# Shaping a nanobody against an ABM domain-containing protein

The target is an ABM domain-containing protein from Bacteroidales.

Target sequence: MIVITRNMKVAKDFTNRVIEDLSHPSAVSKAEGFIRRDVLINRDAEDFDIIKMIIYWENKESLTKWHGSKEHQQGHIERHKQQKESGKEPINRKALNLTIEEYEVVYSLLAE

Starting nanobody, numbered sequentially along the chain: EVQLVESGGGLVQPGRSLTLSCAASGFISKLKTIGWYRQAPGKQRELVAAIIFGTPFYIDSVRGRFTISRDNAKNSIYLQMNSLRPEDTALYYCARDSDDAFVLDKRLYWGQGTQVTVSS

Structure prediction before any mutation:
Amino acid sequence: MIVITRNMKVAKDFTNRVIEDLSHPSAVSKAEGFIRRDVLINRDAEDFDIIKMIIYWENKESLTKWHGSKEHQQGHIERHKQQKESGKEPINRKALNLTIEEYEVVYSLLAE
Amino acid sequence: EVQLVESGGGLVQPGRSLTLSCAASGFISKLKTIGWYRQAPGKQRELVAAIIFGTPFYIDSVRGRFTISRDNAKNSIYLQMNSLRPEDTALYYCARDSDDAFVLDKRLYWGQGTQVTVSS
């Protein structure tokens, strides 16, 4: 099991726009080997918020297959079209301070 | 910020080979997903090949003919295209992000690209 983290540090007045853009249904929910996706927020700092998207996959092969899939590429095209039609400005990537990391899950403790 | 510039296109006969290059202004080792896209006249851009978290990926029409590689020392990504066909004729782009989970700024720089023309 692997975990992909998308880590963001955003100005407070930008946070709600970012959360709105991240909080949507996706075809990834039907992808083989997809487990879970969470959007997390930490608001402790005065000037910025920390946003993390945590994505769980059964294995690297499932992750790779999804990213290369036609369903993934078609989702990009459709979301891009919807964003243009909404009239909203695209999110400025520099303002996200985005980093992406991959982890192997070496232990899980589940509720009984 | 990483900027990417394509080169190496040209006019070639069917069955010949070309190598495309993508030069980066920042460290490509920080890029988790980077790949080659192409756009034929009158068609949408399509993914051709990518390095996805270190694993090469190819679409079916190019698998076995094209090879993507990364050279961190030269800060470059390459696409070796063998056994070229007329249907490979397109403007080729190098791009760093392919993310389905979030519509980040999809104004990824689509530069001028590099033209590949396969014709007799």

All structures and outcomes here are computed predictions, untested by experiment.

## Contacts across the CDR loops

The first mutant is I52Q/R96Y/D100Y/D105L. In the nanobody's CDR2, Ile52 rests on target Thr64 and His67; in CDR3, Asp100 meets target His72 and His76, while Arg96 and Asp105 lie by target Arg93. The replacements are predicted to diminish binding greatly. No reliable arrangement of the complex emerges, so the cause is unclear, and the starting nanobody remains the template.

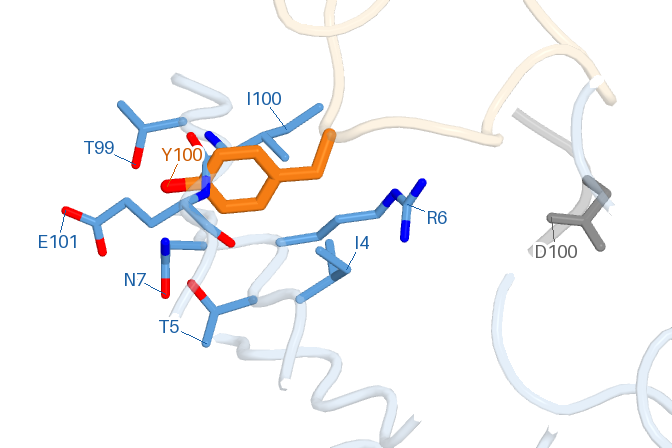
D100Y overlaid on the template's pose near target Arg6 and Ile100, with the old side chain gray, the new one orange and target residues blue. Dashes in these pictures mark polar contacts in a single prediction; only those that persist from model to model count as bonds in the text.

K32E/F53Y/F102I/V103P spans all three loops. Lys32 touches target Ile100, Phe53 target Ile4, Leu63 and Ile100, Phe102 target Leu22, Ile91 and Leu96, and Val103 target Arg79. Predicted binding hardly changes, and the template stays. The pose shifts: Glu32 pairs with target Arg93, Tyr53 hydrogen-bonds to target Arg6, and Pro103 takes over Phe102's patch, perhaps compensating for the lost ring.

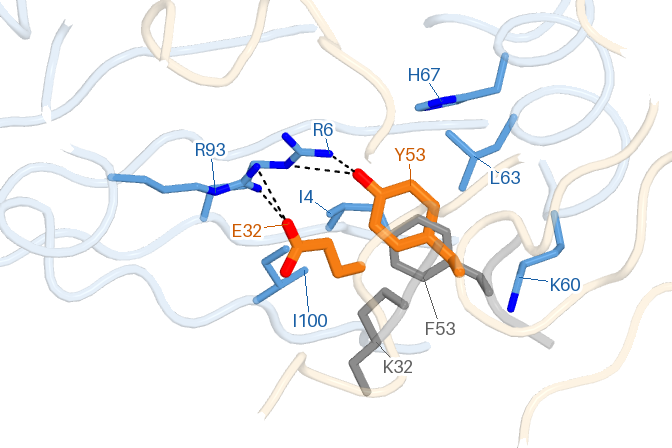
F53Y and K32E with target Arg6, Leu63 and Arg93.

In I52A/D99M/V103I/R107K, the replacements affect Ile52 on target Thr64 and His67, Asp99's salt bridge to target Arg6, Val103 on target Arg79, and Arg107, which lacks a regular partner. Modelled binding diminishes sharply. No dependable pose results, though shrinking Ile52 and neutralizing Asp99 are plausible costs.

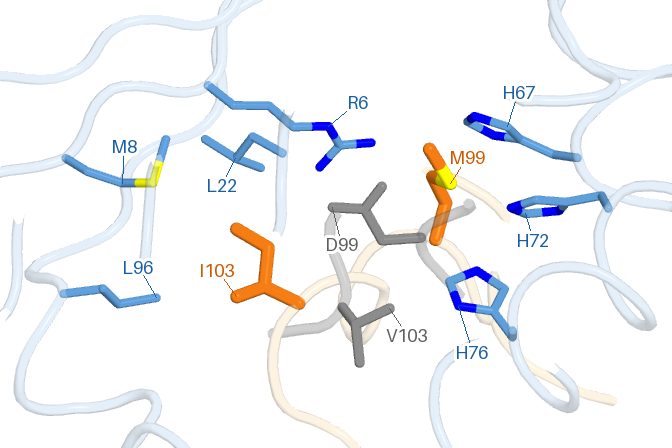
D99M and V103I with target Arg6, Leu22 and His76.

K106D reverses the charge of a CDR3 lysine that makes no lasting target contact. It is predicted to boost binding greatly and becomes the template. Asp106 only grazes target His80 and Lys84, but hydrogen bonds appear from Asp97 to target His72, and from the loop's backbone to target Arg79 and Ile91. An acid probably suits this basic neighborhood, letting CDR3 settle.

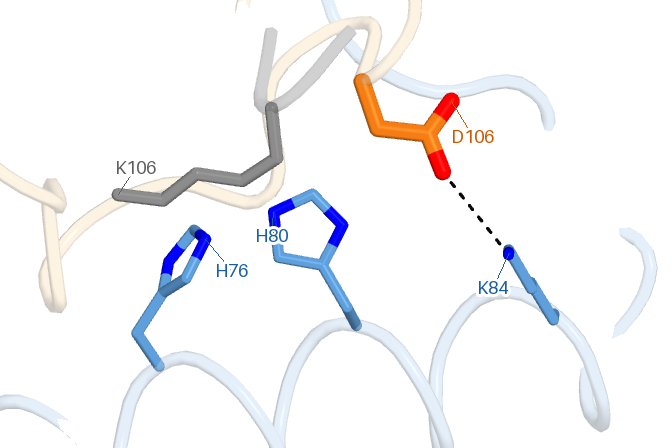
K106D with target His76, His80 and Lys84.

A101D alters a CDR3 alanine that touches target Met53 and bonds through its backbone to target Arg79. Computed binding stays level, so the alanine remains. Asp101 forms a salt bridge with target Arg37, whose benefit may be offset by stripping water from the charge.

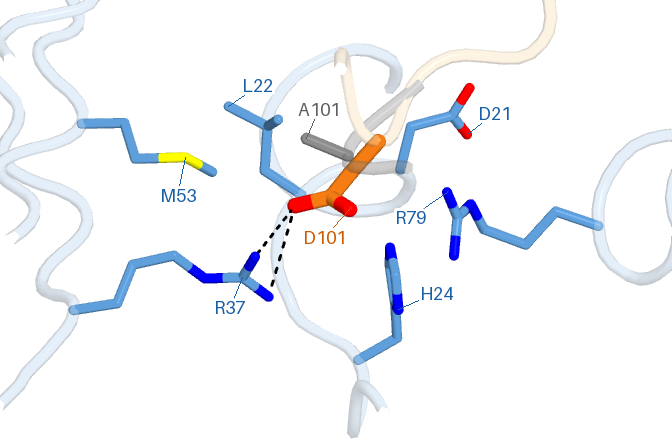
A101D with target Leu22, Arg37 and Met53.

F53H changes the CDR2 ring lying against target Ile4, Leu63 and Ile100. The replacement is predicted to diminish binding. His53 loses target Ile100, suggesting that a smaller, more polar ring covers this hydrophobic patch less well.

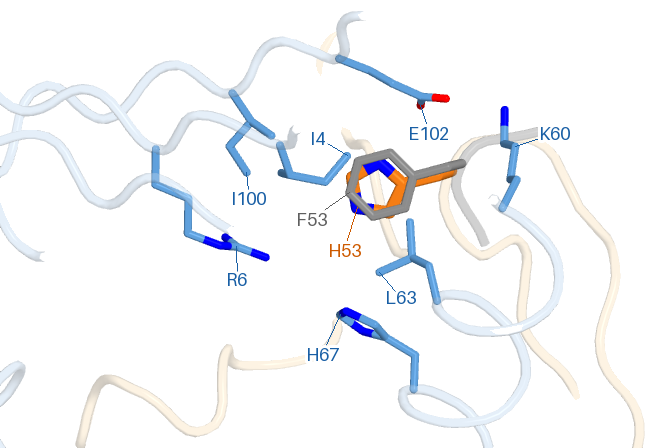
F53H with target Ile4, Leu63 and Ile100.

## CDR3 between target His72 and Arg93

R96L/S98A/L104W/Y109F replaces Arg96 beside target Arg93, Ser98 on target His72 and His76, Leu104 on target Ile91, and the unengaged Tyr109. Binding is expected to diminish. Trp104 and Phe109 both lean on target Arg93, while Asp105 loses its backbone bond to target Ile91, possibly because the added bulk displaces the loop.

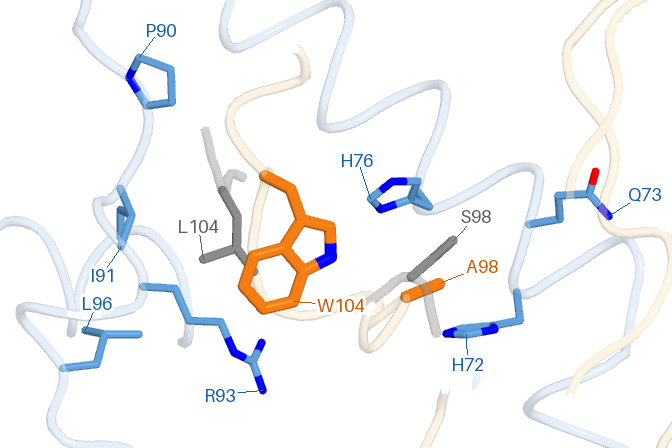
L104W and S98A with target His72, Ile91 and Arg93.

R96D places an acid where the nanobody's arginine faces the like charge of target Arg93. The prediction is essentially unchanged, and Arg96 stays. Asp96 gains a salt bridge to that target arginine, but hydrogen bonds to target His72 and Ile91 disappear elsewhere, perhaps cancelling the gain.

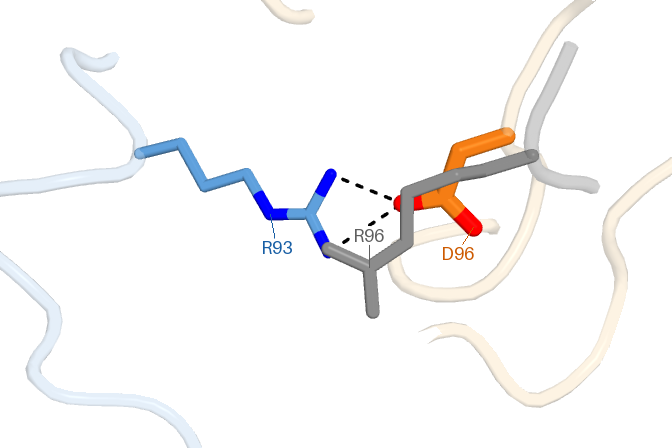
R96D with target Arg93.

S98H/A101E/L104V/Y109R changes Ser98 on target His72 and His76, Ala101 on target Met53, Leu104 on target Ile91, and the free Tyr109. Predicted to boost binding, this mutant becomes the template. His98 nestles against target His72, Gln73 and His76, Glu101 pairs with target Arg37, Val104 keeps target Ile91, and Arg109 brushes target His76. Asp99 also gains a salt bridge to target Arg93. The richer polar network may explain the gain, but no replacement can be credited alone.

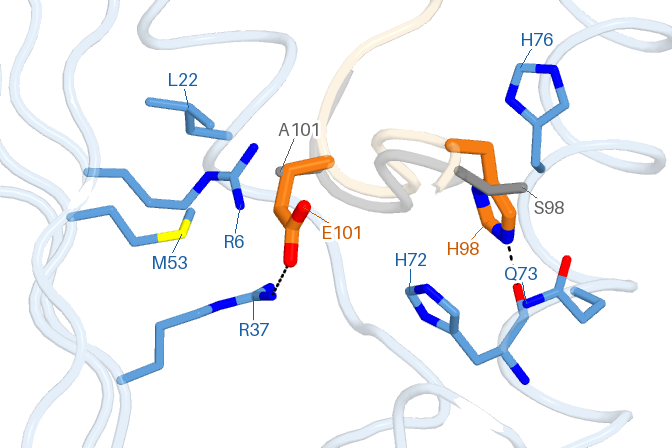
A101E and S98H with target Arg37, His72 and His76.

K32F/T55Q/R96Q/H98T involves Lys32 on target Ile100, Thr55 near target Lys60 and Thr64, Arg96 by target Arg93, and His98 on the target's His72 helix. The prediction is diminished binding. Thr98 hydrogen-bonds to target His76 but gives up the histidine's packing, and Asp99 loses its bridge to target Arg93; either loss could contribute.

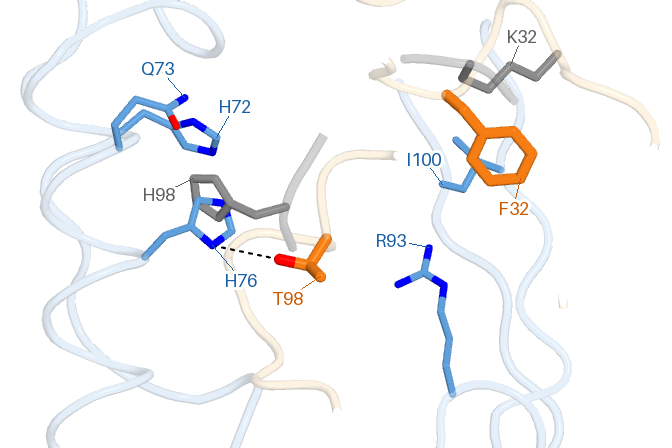
H98T and K32F with target His72, His76 and Ile100.

E101D shortens the acid that pairs with target Arg37 and touches target Leu22 and Met53. Modelled binding holds steady, and the template keeps Glu101. Asp101 has no persistent contact here, which again suggests that this salt bridge adds little.

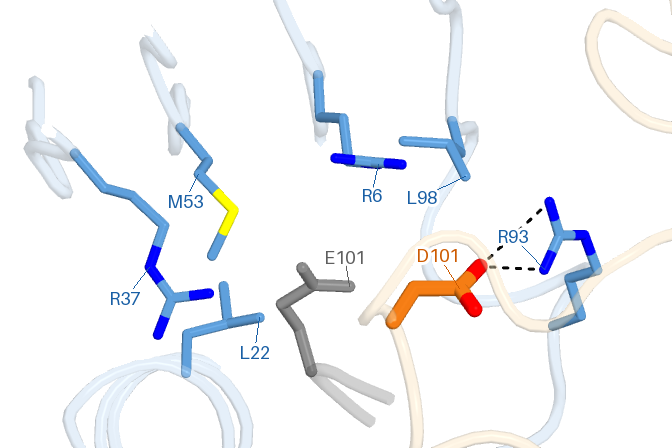
E101D with target Leu22, Arg37 and Met53.

## The CDR2 face and the middle of CDR3

F57H exchanges a CDR2 ring resting on target Thr64 and Gly68. It is predicted to diminish binding severely. His57 hydrogen-bonds to the backbone of target Gly68, yet contacts with target His72 and Gln73 vanish elsewhere. Nonpolar packing here may help seat the wider interface.

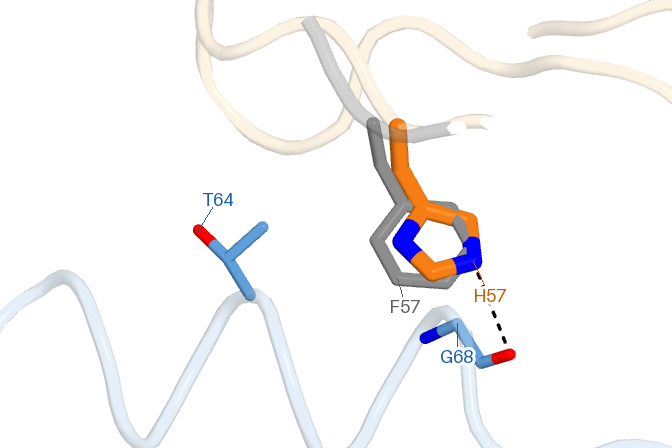
F57H with target Thr64 and Gly68.

T55L/H98F/E101D/F102I alters Thr55 near target Lys60, His98 on the target's His72 helix, Glu101 at target Arg37, and Phe102 among target Met8, Val18, Leu22, Ile91 and Leu96. Together they diminish predicted binding. Phe98 retains only target His76, and Ile102 no longer reaches target Met8 or Val18. These losses seem likelier causes than Asp101, which keeps the salt bridge.

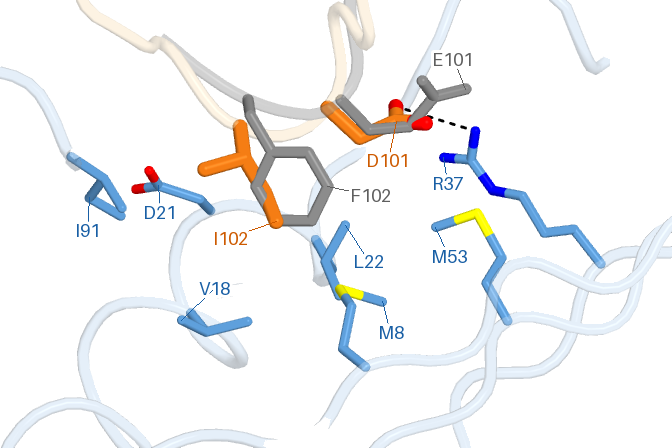
E101D and F102I with target Met8, Val18 and Arg37.

V103D puts a charge where valine lies against target Arg79, His80 and Gln83. Computed binding diminishes. Asp103 hydrogen-bonds to target Gln83 and keeps the backbone bond to target Ile91, but this apparently fails to repay the packing lost on target Arg79 and His80.

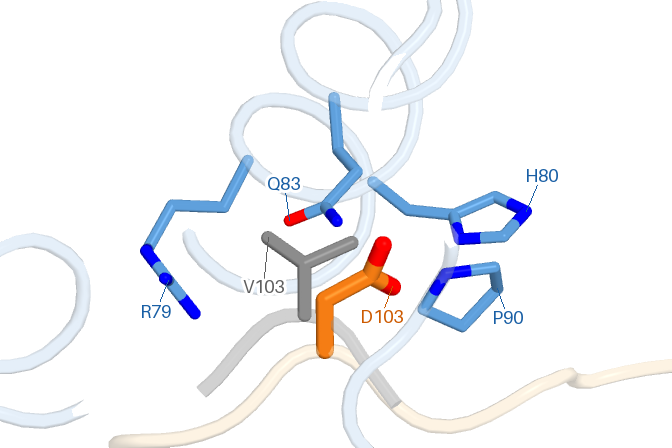
V103D with target Arg79, His80 and Gln83.

In T33G/H98F/F102I/R109Y, the old Thr33 of CDR1 and Arg109 skim target His67 and His76 respectively, His98 lies on the target's His72 helix, and Phe102 fills the pocket around target Leu22. Binding is predicted to diminish steeply. Gly33 and Tyr109 make no stable contact, while Phe98 and Ile102 pack less widely. Glycine's flexibility may add to the cost.

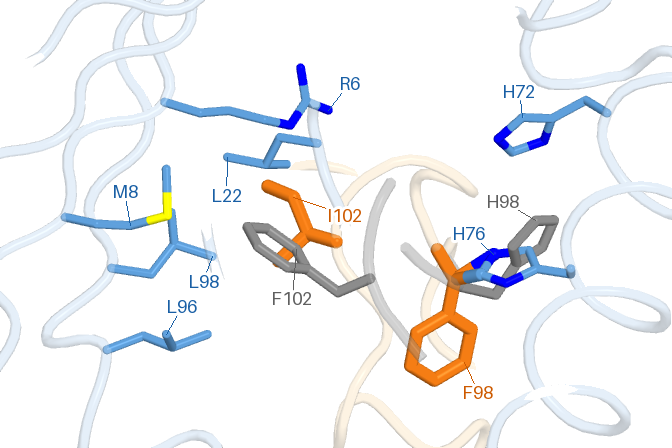
F102I and H98F with target Leu22, His76 and Leu96.

F57L swaps the ring on target Thr64 and Gly68 for an aliphatic side chain. Expected binding is about the same, and Phe57 stays. Leu57 covers both target residues, so hydrophobicity seems to matter more here than aromaticity.

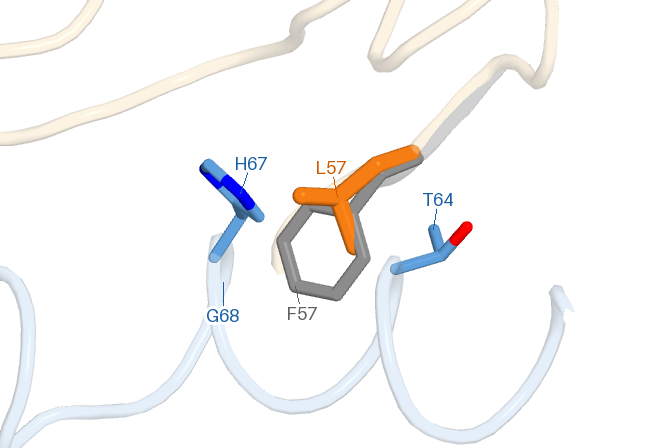
F57L with target Thr64, His67 and Gly68.

F53I makes a similar exchange for the ring on target Ile4, Leu63 and Ile100. It greatly diminishes modelled binding. Ile53 preserves a backbone bond to target Lys60 but leaves the hydrophobic patch, probably because its short, branched side chain cannot reach.

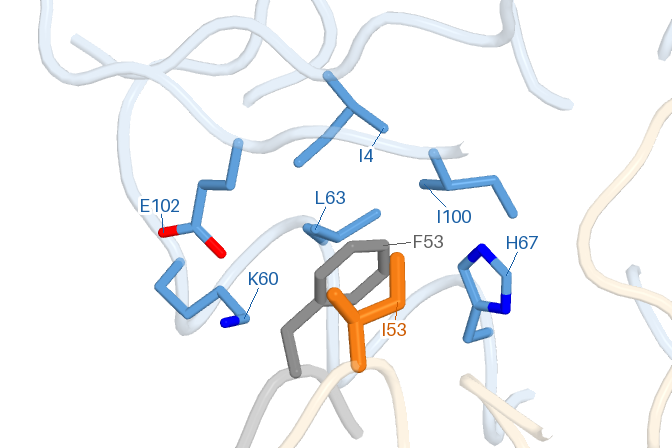
F53I with target Ile4, Lys60, Leu63 and Ile100.

F53Y/H98F/R107D/R109Y changes Phe53 on that patch, His98 on the target's His72 helix, the unpartnered Arg107, and Arg109 at the edge of target His76. The set is predicted to diminish binding. Tyr53 keeps the phenylalanine's contacts and Asp107 just reaches target His80, whereas Tyr109 disengages and Phe98 loses target His72 and Gln73. Position 98 is a likely contributor, though it is not isolated.

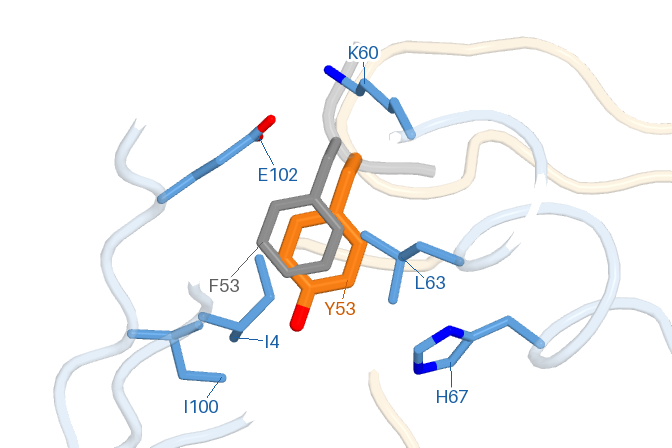
F53Y with target Ile4, Leu63 and Ile100.

V103H introduces a polar ring where valine meets target Arg79, His80 and Gln83. It is predicted to boost binding and is carried forward. His103 hydrogen-bonds to target Arg17, makes backbone bonds with target Asp21 and Ile91, and lies against target Gln83, Lys88 and Pro90. Its advantage may lie in combining hydrogen bonding with broad packing.

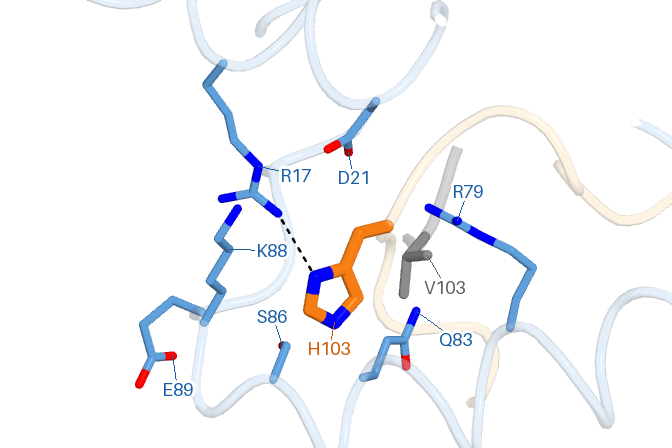
V103H with target Arg17, Asp21, Gln83 and Lys88.

## The whole interface

The best design carries S98H/A101E/V103H/L104V/K106D/Y109R, which together are predicted to boost binding greatly over the start.

Its sequence is: EVQLVESGGGLVQPGRSLTLSCAASGFISKLKTIGWYRQAPGKQRELVAAIIFGTPFYIDSVRGRFTISRDNAKNSIYLQMNSLRPEDTALYYCARDHDDEFHVDDRLRWGQGTQVTVSS

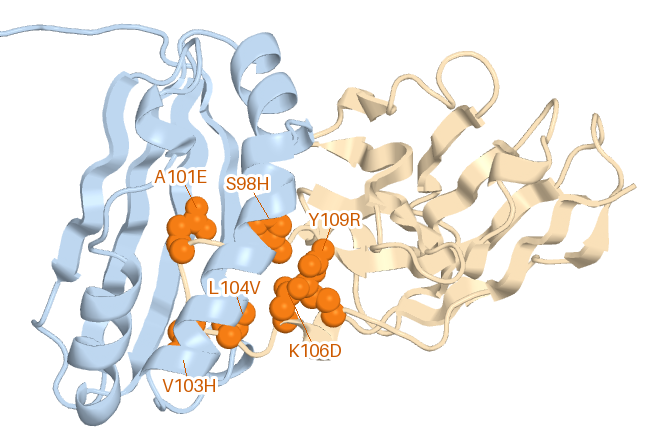
The final complex, with the target pale blue, the nanobody pale orange and side chains that differ from the start as orange spheres.

In the nanobody's CDR2, the predictions favor hydrophobic contact: a large aromatic ring at 53 for target Ile4, Leu63 and Ile100, and phenylalanine or leucine at 57 over target Gly68. In CDR3, they favor histidine at 103 and aspartate over lysine at 106. Mutants with several replacements give less direct support for Ile52, His98 against the target's His72 helix, Asp99 between target Arg6 and Arg93, and Phe102 in the hydrophobic pocket.

The predictions disfavor histidine at nanobody positions 53 and 57, isoleucine at 53 and aspartate at 103. Adding a salt bridge at 96 or 101 brings little by itself, and a new hydrogen bond appears to be a poor trade when it costs existing packing.